# Tuning a minibinder against glycine cleavage system H protein

The target is the glycine cleavage system H protein from Paenibacillaceae, a carrier protein that shuttles intermediates during glycine breakdown.

Target sequence: MEIVQEYKYSEGHIWVRIDGNRATIGLTDFAQEEFGIIVFIELPEVGEKLTAGEPLGSMESVKTVTELYAPLSGQVLDINRELGSNPGLINMSPYHKGWILTMALEDPSELDGLWDAARYEQTYAHE

Starting minibinder, 65 residues: MTKKEKEEMIAFNRNMIVEVEKYIEKQKEERANSKSPEEKEYIAGRIEQLKEDIGFIKEEIKSLQ

The two are predicted to dock like this:
């Protein structure tokens, strides 16, 4: 399992990089491996408000369709527009080229509910 | 990037193409089995987008060669 030690993680497989009062998010390496080759993605619009724990969008892989859940509340600042025509970037480069969106944090106290890398690995690494 | 790393990335991308091609065949079967003209048109649009995805993966492979 590839992991970025400095990032925070949601139970829903979203990694979070914090940059001041902004966050960048994407799908973890573990999750993209489990989900399979991603072929479609539906993302929110720039300016849309996200609510922690509620759907932010969806992905379809060759195996299944799943919803993505917002790890934090706030406003979408930017989206990775390359994912519309090249969603496989999430499989190829989950922590870098496969980033999904950036957002402004509405409530920084929500960061306390995110997991560190050790907890994420312990929860989902088996075996 | 080393020659070995480029070769591994190319292989990963080629496998992605194979998997997307299999998925396109599934979409074609679903389209053929549908009795709704609206659903058939929707699936046709999805197939075209999947072909575009393959095109971008091929360009990535080309950039690594």
């Amino acid at each position: 399992m590839e992991i970025v030690q400095e990032y925070k993680y949601s139970e829903g497989h979203i990694w979070v990089r914090i940059d001041g009062n902004r966050a960048t998010i994407g799908l973890t390496d573990f999750a993209q491996e489990e989900f399979g080759i991603i072929v479609f993605i539906e993302l929110p619009e720039v300016g849309e408000k996200l609510t922690a724990g509620e759907p932010l969008g969806s992905m379809e892989s060759v195996k299944t369709v799943t919803e993505l859940y917002a790890p934090l509340s706030g406003q979408v600042l930017d989206i990775n527009r390359e994912l519309g025509s090249n969603p496989g970037l999430i499989n190829m480069s989950p922590y870098h080229k496969g980033w999904i969106l950036t957002m402004a944090l509405e409530d920084p106290s929500e960061l306390d509910g995110l997991w560190d890398a050790a907890r994420y690995e312990q929860t989902y690494a088996h075996e | 990037m080393t020659k070995k790393e480029k070769e591994e990335m190319i292989a990963f991308n080629r496998n992605m193409i194979v998997e997307v091609e299999k998925y396109i065949e599934k979409q074609k079967e679903e389209r053929a089995n549908s009795k709704s003209p609206e659903e058939k048109e929707y699936i046709a649009g999805r197939i075209e987008q999947l072909k575009e995805d393959i095109g971008f993966i091929k360009e990535e492979i080309k950039s690594l060669q």

The site spans a loop and strand from Ile37 to Phe40, a second stretch from Glu60 to Val62, a largely helical segment from Gly84 to Met92, and Lys97 in a loop. The binder faces it with its first two helices. All structures here are computed, and each outcome reflects a model's assessment of the interface, with nothing measured. The starting design serves as the current lead until a variant outranks it.

## 1. A44S and F56N

Both replacements lie in binder helix 2, where Ala44 has no lasting target contact and Phe56 rests against the target's Ser85 and Asn86. The variant ranks about level with the current lead and is not kept. Ser44 stays clear of the target, while Asn56 hydrogen-bonds to the Ser85 backbone. On this polar patch, a hydrogen bond may offset the lost ring packing.

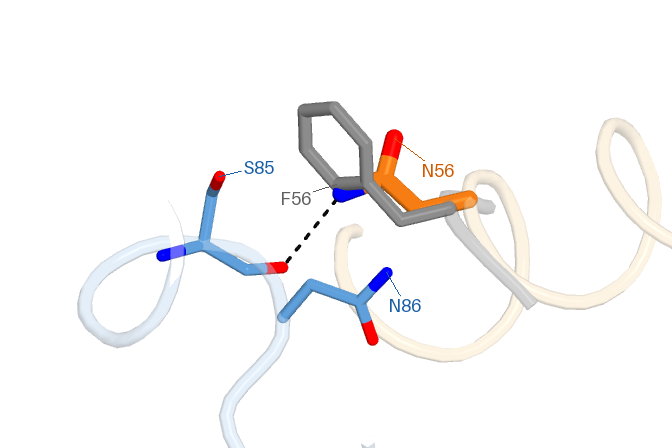
F56N beside target Ser85 and Asn86, with the old side chain in gray, the new one in orange and target residues in blue. Dashes in these pictures mark polar contacts in a single prediction; the description keeps to bonds found in a majority of the models.

## 2. R46I and L50I

In helix 2, binder Arg46 lies against target Phe40 and forms a salt bridge with target Glu60, while binder Leu50 covers Val39 and Phe40. Predicted affinity falls sharply, and the pair is dropped. The model finds no reliable placement for the binder. Lost charge pairing could be responsible, as could the different shape of β-branched isoleucine, which also favors helices less than leucine does.

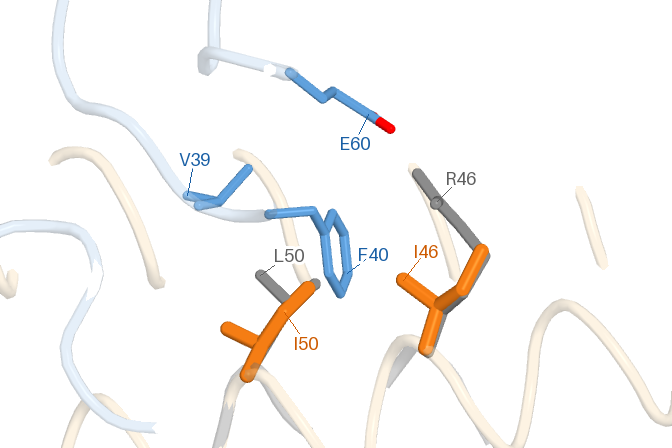
R46I and L50I laid onto the earlier design's pose, near target Val39, Phe40 and Glu60.

## 3. N13Y and E48A

Asn13, in binder helix 1, only grazes target Met92, and Glu48 in helix 2 makes no steady contact. This variant outperforms the current lead in silico, so both replacements carry forward. Tyr13 now packs against Met92, which binder Phe12 no longer does, and Ala48 remains off the interface. Aromatic rings pair well with methionine, making Tyr13 the likelier contributor, though it is not tested alone.

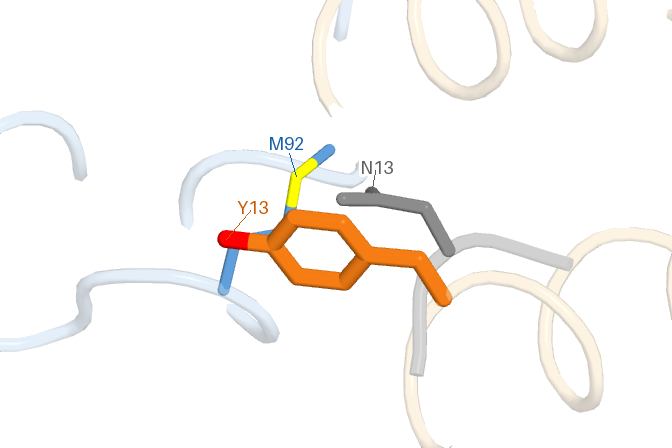
N13Y next to target Met92.

## 4. L50Q, F56Y and E60Q

These helix 2 replacements affect binder Leu50 on target Val39 and Phe40, binder Phe56 on Ser85 and Asn86, and the binder's own Glu60 on Met92. The variant ranks far worse and is set aside. Its binding mode is too uncertain to read contacts from. A polar amide on the hydrophobic Val39 and Phe40 patch is a plausible cost, but the other two changes cannot be excluded.

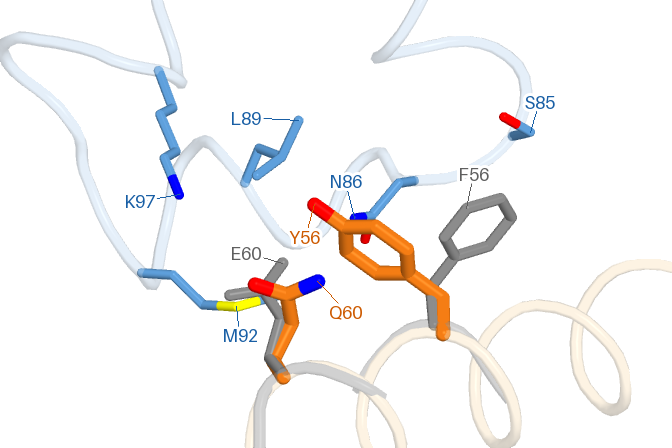
F56Y and E60Q laid onto the earlier design's pose, with target Ser85, Asn86, Leu89, Met92 and Lys97.

## 5. E19Q and E60A

Binder Glu19, in helix 1, leans on target Ile37, and binder Glu60 leans on Met92. The pair is predicted to diminish binding greatly and is not retained. No dependable complex emerges. Glutamine keeps glutamate's shape, whereas alanine gives up both reach and charge, so E60A seems the more disruptive change.

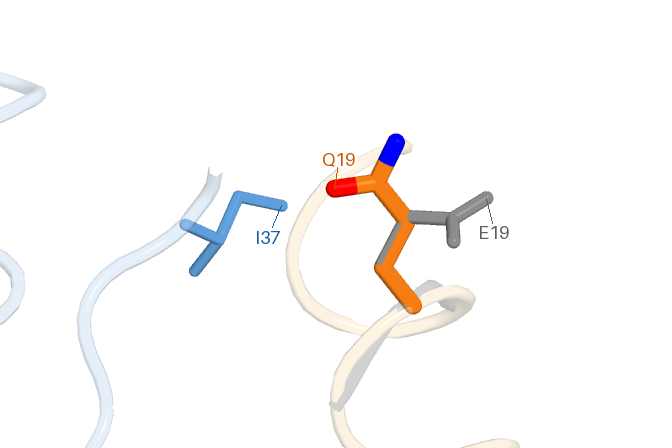
E19Q laid onto the earlier design's pose, beside target Ile37.

## 6. F12L and E19F

In helix 1, binder Phe12 contacts target Asn91, and binder Glu19 contacts Ile37. The variant underperforms badly in silico, leaving the current lead in place. The model cannot settle on a pose. Leucine may fall short of Asn91, or a rigid ring may crowd Ile37.

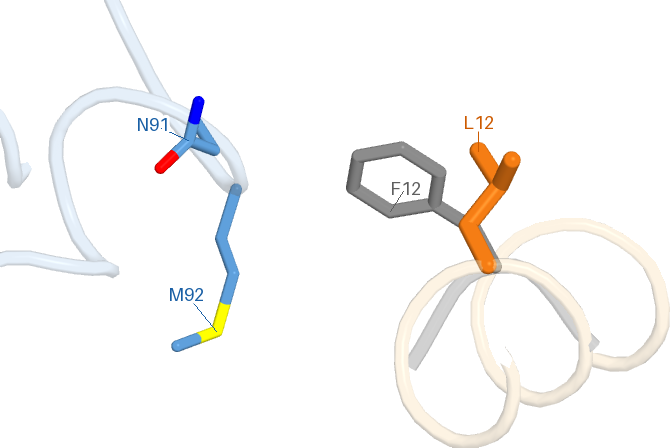
F12L laid onto the earlier design's pose, near target Asn91 and Met92.

## 7. R46V and I57D

Binder Arg46 engages target Phe40 and Glu60, while Ile57, farther along helix 2, just brushes Met92. Predicted affinity falls steeply, and neither replacement is kept. The docking is again uncertain. Valine cannot form the salt bridge, and aspartate puts a charge in a formerly hydrophobic position, so either could hurt.

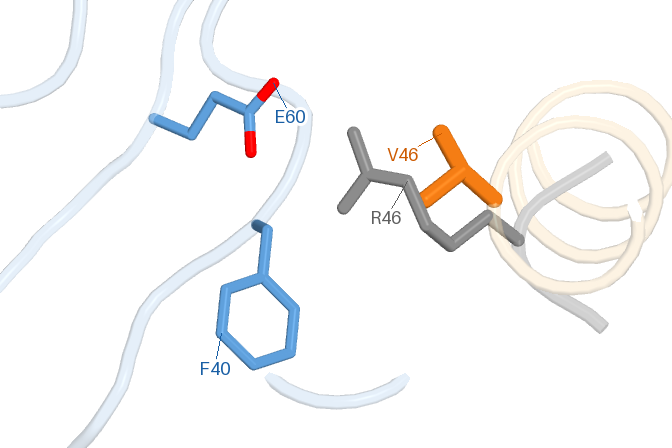
R46V with target Phe40 and Glu60.

## 8. Y23F and Q49Y

Binder Tyr23, in helix 1, packs against target Val39 and Val62 and hydrogen-bonds to target Glu60. Gln49, in helix 2, sits on Phe40. The variant ranks worse and is discarded.

Phe23 retains only the Val62 contact, while Tyr49 touches Val39 and Phe40 and takes over the bond to target Glu60. Binder Met9 and Phe12 reach Met92, but Arg46 and Leu50 lose Phe40, and Phe56 loses Asn86. The bulky new ring may displace neighbors that fitted better.

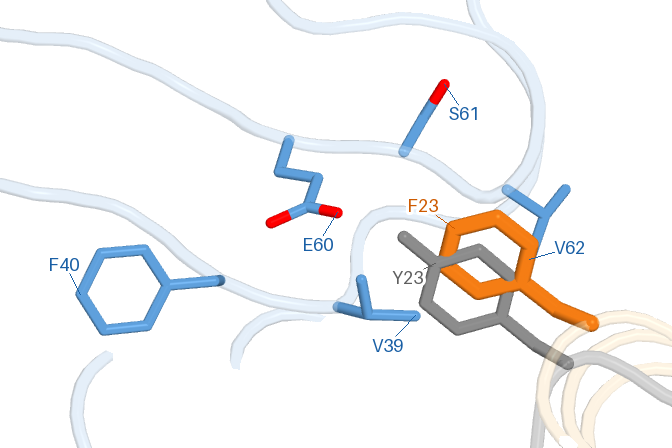
Y23F among target Val39, Phe40, Glu60, Ser61 and Val62.

## 9. Y13L, N15S and R46S

Binder Tyr13 covers target Met92, Asn15 in helix 1 skims Ile37, and Arg46 holds Phe40 and target Glu60. Together the replacements are predicted to diminish binding severely, and they are dropped. No trustworthy pose results. This is another heavy loss involving a short, uncharged residue at position 46, although Arg46 has never been replaced on its own.

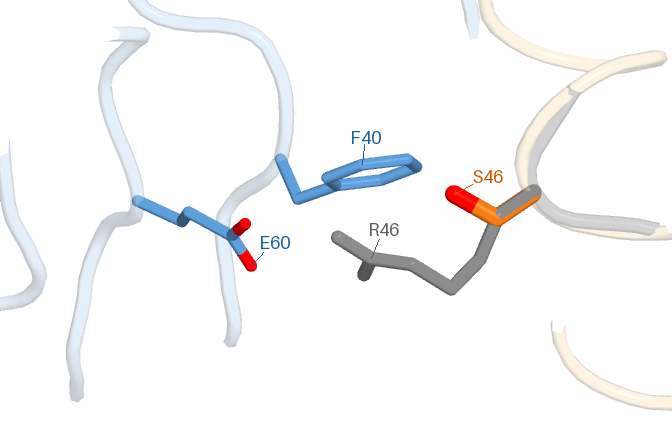
R46S laid onto the earlier design's pose, near target Phe40 and Glu60.

## 10. D53Q and F56N

In helix 2, binder Asp53 touches target Pro87, and Phe56 touches Ser85 and Asn86. Predicted affinity rises substantially, and the variant becomes the current lead.

Gln53 keeps Pro87, packs against Val39 and hydrogen-bonds to the Val39 backbone. Asn56 bonds to the Ser85 backbone. Elsewhere, binder Gln49 gains a bond to the Gly84 backbone and Phe12 returns to Met92. Since F56N was part of the neutral variant 1, Gln53 may matter more, though the two could cooperate. Glutamine is longer than aspartate and can donate a hydrogen bond to a backbone carbonyl.

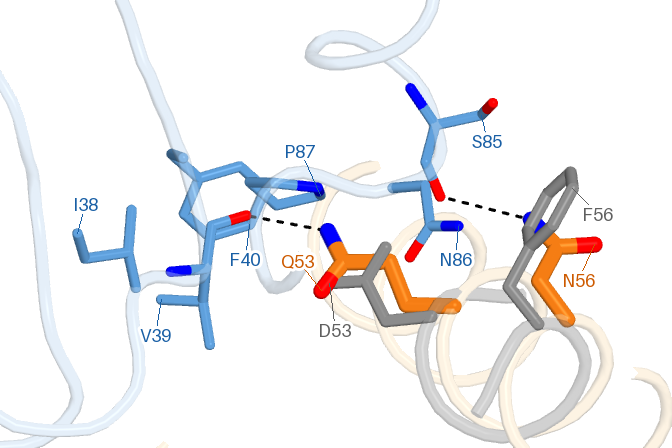
D53Q and F56N with target Ile38 to Phe40 and Ser85 to Pro87.

## 11. E19Q and I57H

Binder Glu19 rests on target Ile37, while Ile57 now has no consistent target contact. Predicted binding is essentially unchanged, and the current lead stands. Gln19 preserves the Ile37 contact, and His57 barely reaches Asn86. The charge at position 19 appears dispensable, which points further toward E60A as the problem in variant 5.

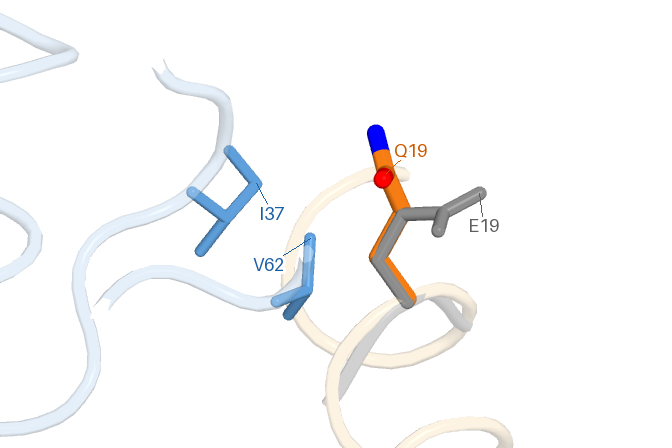
E19Q near target Ile37 and Val62.

## 12. Y23S and Q53N

Binder Tyr23 spans target Val39, Val62 and Glu60, while Gln53 touches Val39 and Pro87 and bonds to the Val39 backbone. The variant underperforms in silico and is not kept. Ser23 reaches only Val39. Asn53 holds the backbone bond but swaps its packing on Val39 and Pro87 for Ser85. Both shorter side chains give up hydrophobic contact, which probably contributes.

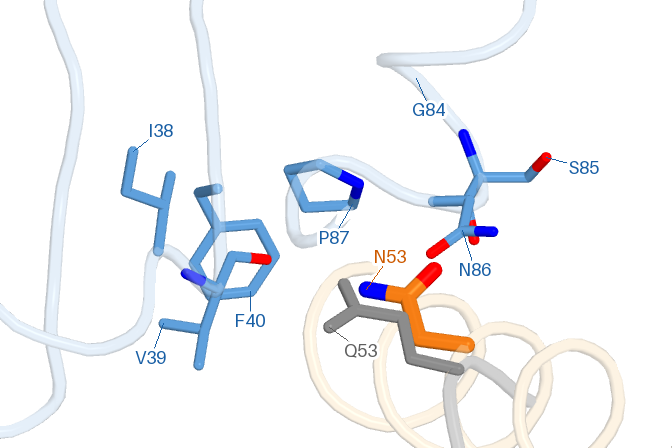
Q53N between target Ile38 to Phe40 and Gly84 to Pro87.

## 13. S34N, R46K and N56L

Binder Ser34 sits in a loop without steady target contact, Arg46 engages target Phe40 and Glu60, and Asn56 bonds to the Ser85 backbone. The combination ranks worse and is set aside.

Asn34 stays off the target, and Lys46 preserves both the packing and the salt bridge. Leu56 touches Ser85 and Asn86, but its side chain cannot hydrogen-bond. Binder Gln53 also leaves Val39 and bonds to the Ile38 backbone instead. These altered backbone bonds may explain the decline better than lysine does.

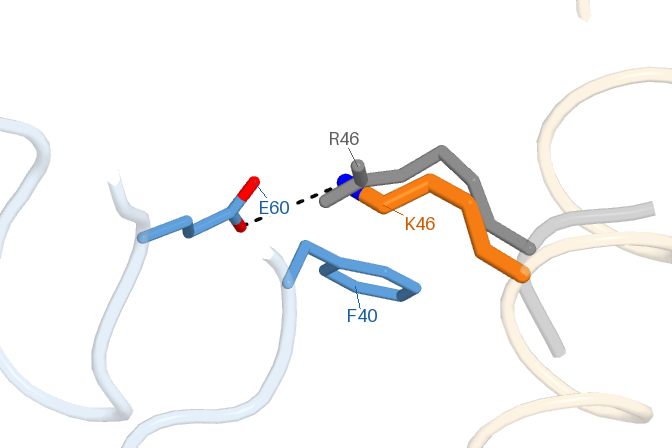
R46K with target Phe40 and Glu60.

## 14. N15D, E19Q and Q49N

Binder Asn15 has no stable target contact, Glu19 lies on target Ile37, and Gln49 touches Phe40 while bonding to the Gly84 backbone. The variant is predicted to boost binding, and all three replacements enter the current lead.

Asp15 stays off the target, and Gln19 and Asn49 keep their predecessors' contacts. Binder Glu52 now packs on Ser85, Asn56 adds a bond to Ser85 and packing on Asn86, and Phe12 leaves Met92. The shorter Asn49 may let helix 2 settle closer, but no single replacement can be credited.

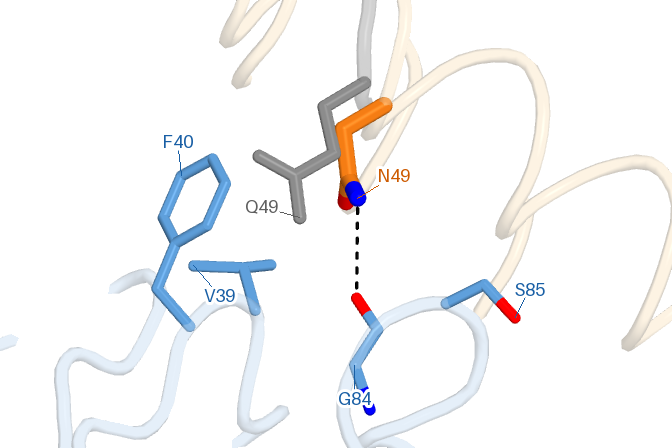
Q49N with target Val39, Phe40, Gly84 and Ser85.

## 15. Y13L and R46Y

Binder Tyr13 lies on target Met92, and Arg46 contacts Phe40 and pairs with target Glu60. Predicted affinity falls, so the current lead remains. Leu13 still touches Met92, and Tyr46 packs on Phe40, with a neutral hydrogen bond replacing the salt bridge. Binder Asn49 and Leu50 lose Phe40, and binder Glu60 loses Met92. Tyrosine may imitate arginine's reach while lacking its charge and crowding its neighbors.

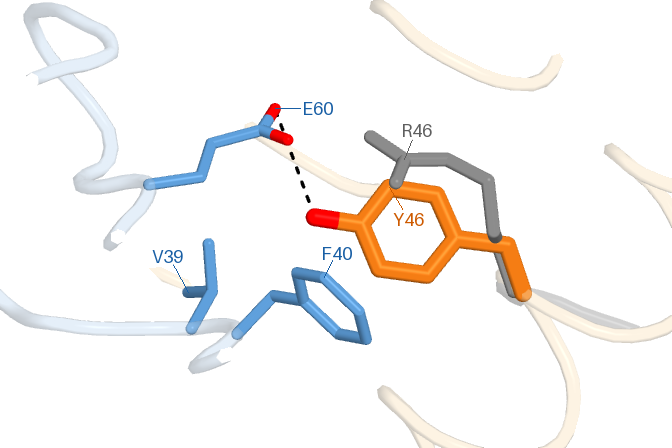
R46Y near target Val39, Phe40 and Glu60.

## 16. Y23Q, Q53F and N56L

Binder Tyr23 contacts target Val39, Val62 and Glu60. Binder Gln53 bonds to the Val39 backbone and touches Pro87, while Asn56 bonds to Ser85 and touches Asn86. The variant ranks much worse and is dropped.

The binder shifts position. Gln23 packs on Val62 and bonds to its backbone, Phe53 covers Ile37, Val39 and Pro87, and Leu56 touches only Ser85. Binder Phe12, Tyr13 and Val20 gain contacts, but Met16 loses Met92, and Arg46 and Asn49 lose Phe40. Added hydrophobic bulk apparently cannot replace the hydrogen bonds that position the helices.

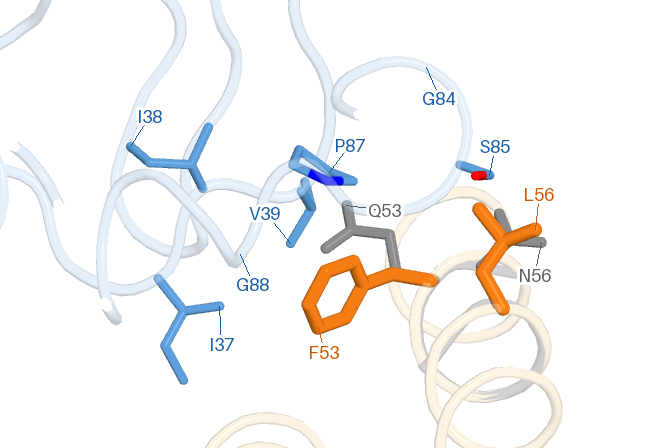
Q53F and N56L, with the old binder laid onto the new pose, near target Ile37 to Val39 and Gly84 to Gly88.

## 17. Q19Y and V20T

In helix 1, binder Gln19 packs on target Ile37, and Val20 lightly touches Ile37 and Val39. The variant underperforms by a wide margin in silico and is not retained. The model gives no convincing pose. As in variant 6, a ring at position 19 may be too bulky, though polar threonine beside hydrophobic residues could also be costly.

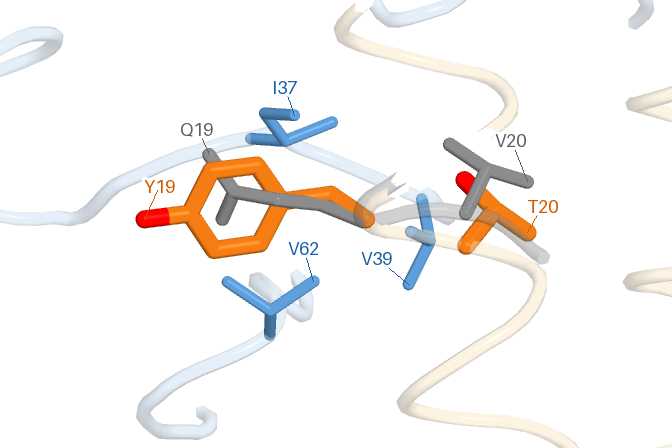
Q19Y and V20T with target Ile37, Val39 and Val62.

## What the target wants

The best design is variant 14, carrying N13Y, N15D, E19Q, E48A, Q49N, D53Q and F56N. It ranks far above the start, with a confidently predicted interface.

Final sequence: MTKKEKEEMIAFYRDMIVQVEKYIEKQKEERANSKSPEEKEYIAGRIANLKEQIGNIKEEIKSLQ

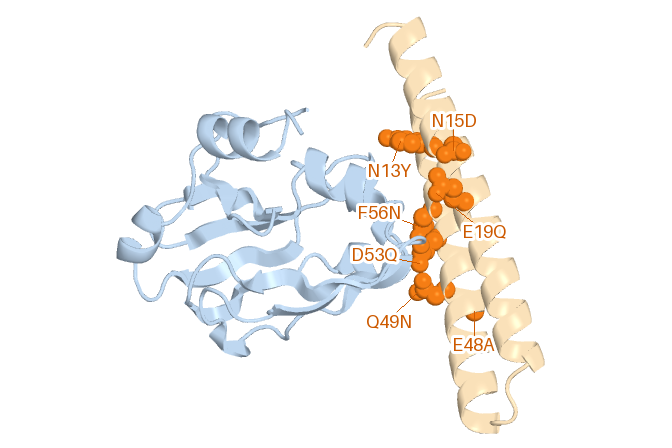
The final complex, with the target in pale blue, the binder in pale orange and side chains that differ from the start as orange spheres.

The predictions favor hydrophobic cover on the target's nonpolar patches. Binder Leu50 lies on Val39 and Phe40, Met16 on Ile37, Gly88 and Met92, Tyr13 on Met92, and Phe12 on Asn91. Target Glu60 appears best served by a long, positive side chain at binder position 46 and by the hydroxyl of binder Tyr23, whose ring also covers Val39 and Val62.

Along helix 2, the predictions favor amides that meet the target's backbone: binder Asn49 at Gly84, Gln53 at Val39 and Asn56 at Ser85. The binder's Glu60 also looks worth keeping, since it packs on Met92 and, in the final model, forms a salt bridge with target Lys97.

They disfavor uncharged residues at binder position 46, rings at 19, 49 or 53, leucine at 56, and replacing Tyr23 or Leu50. Every variant combines replacements, so these preferences remain inferences about predicted binding.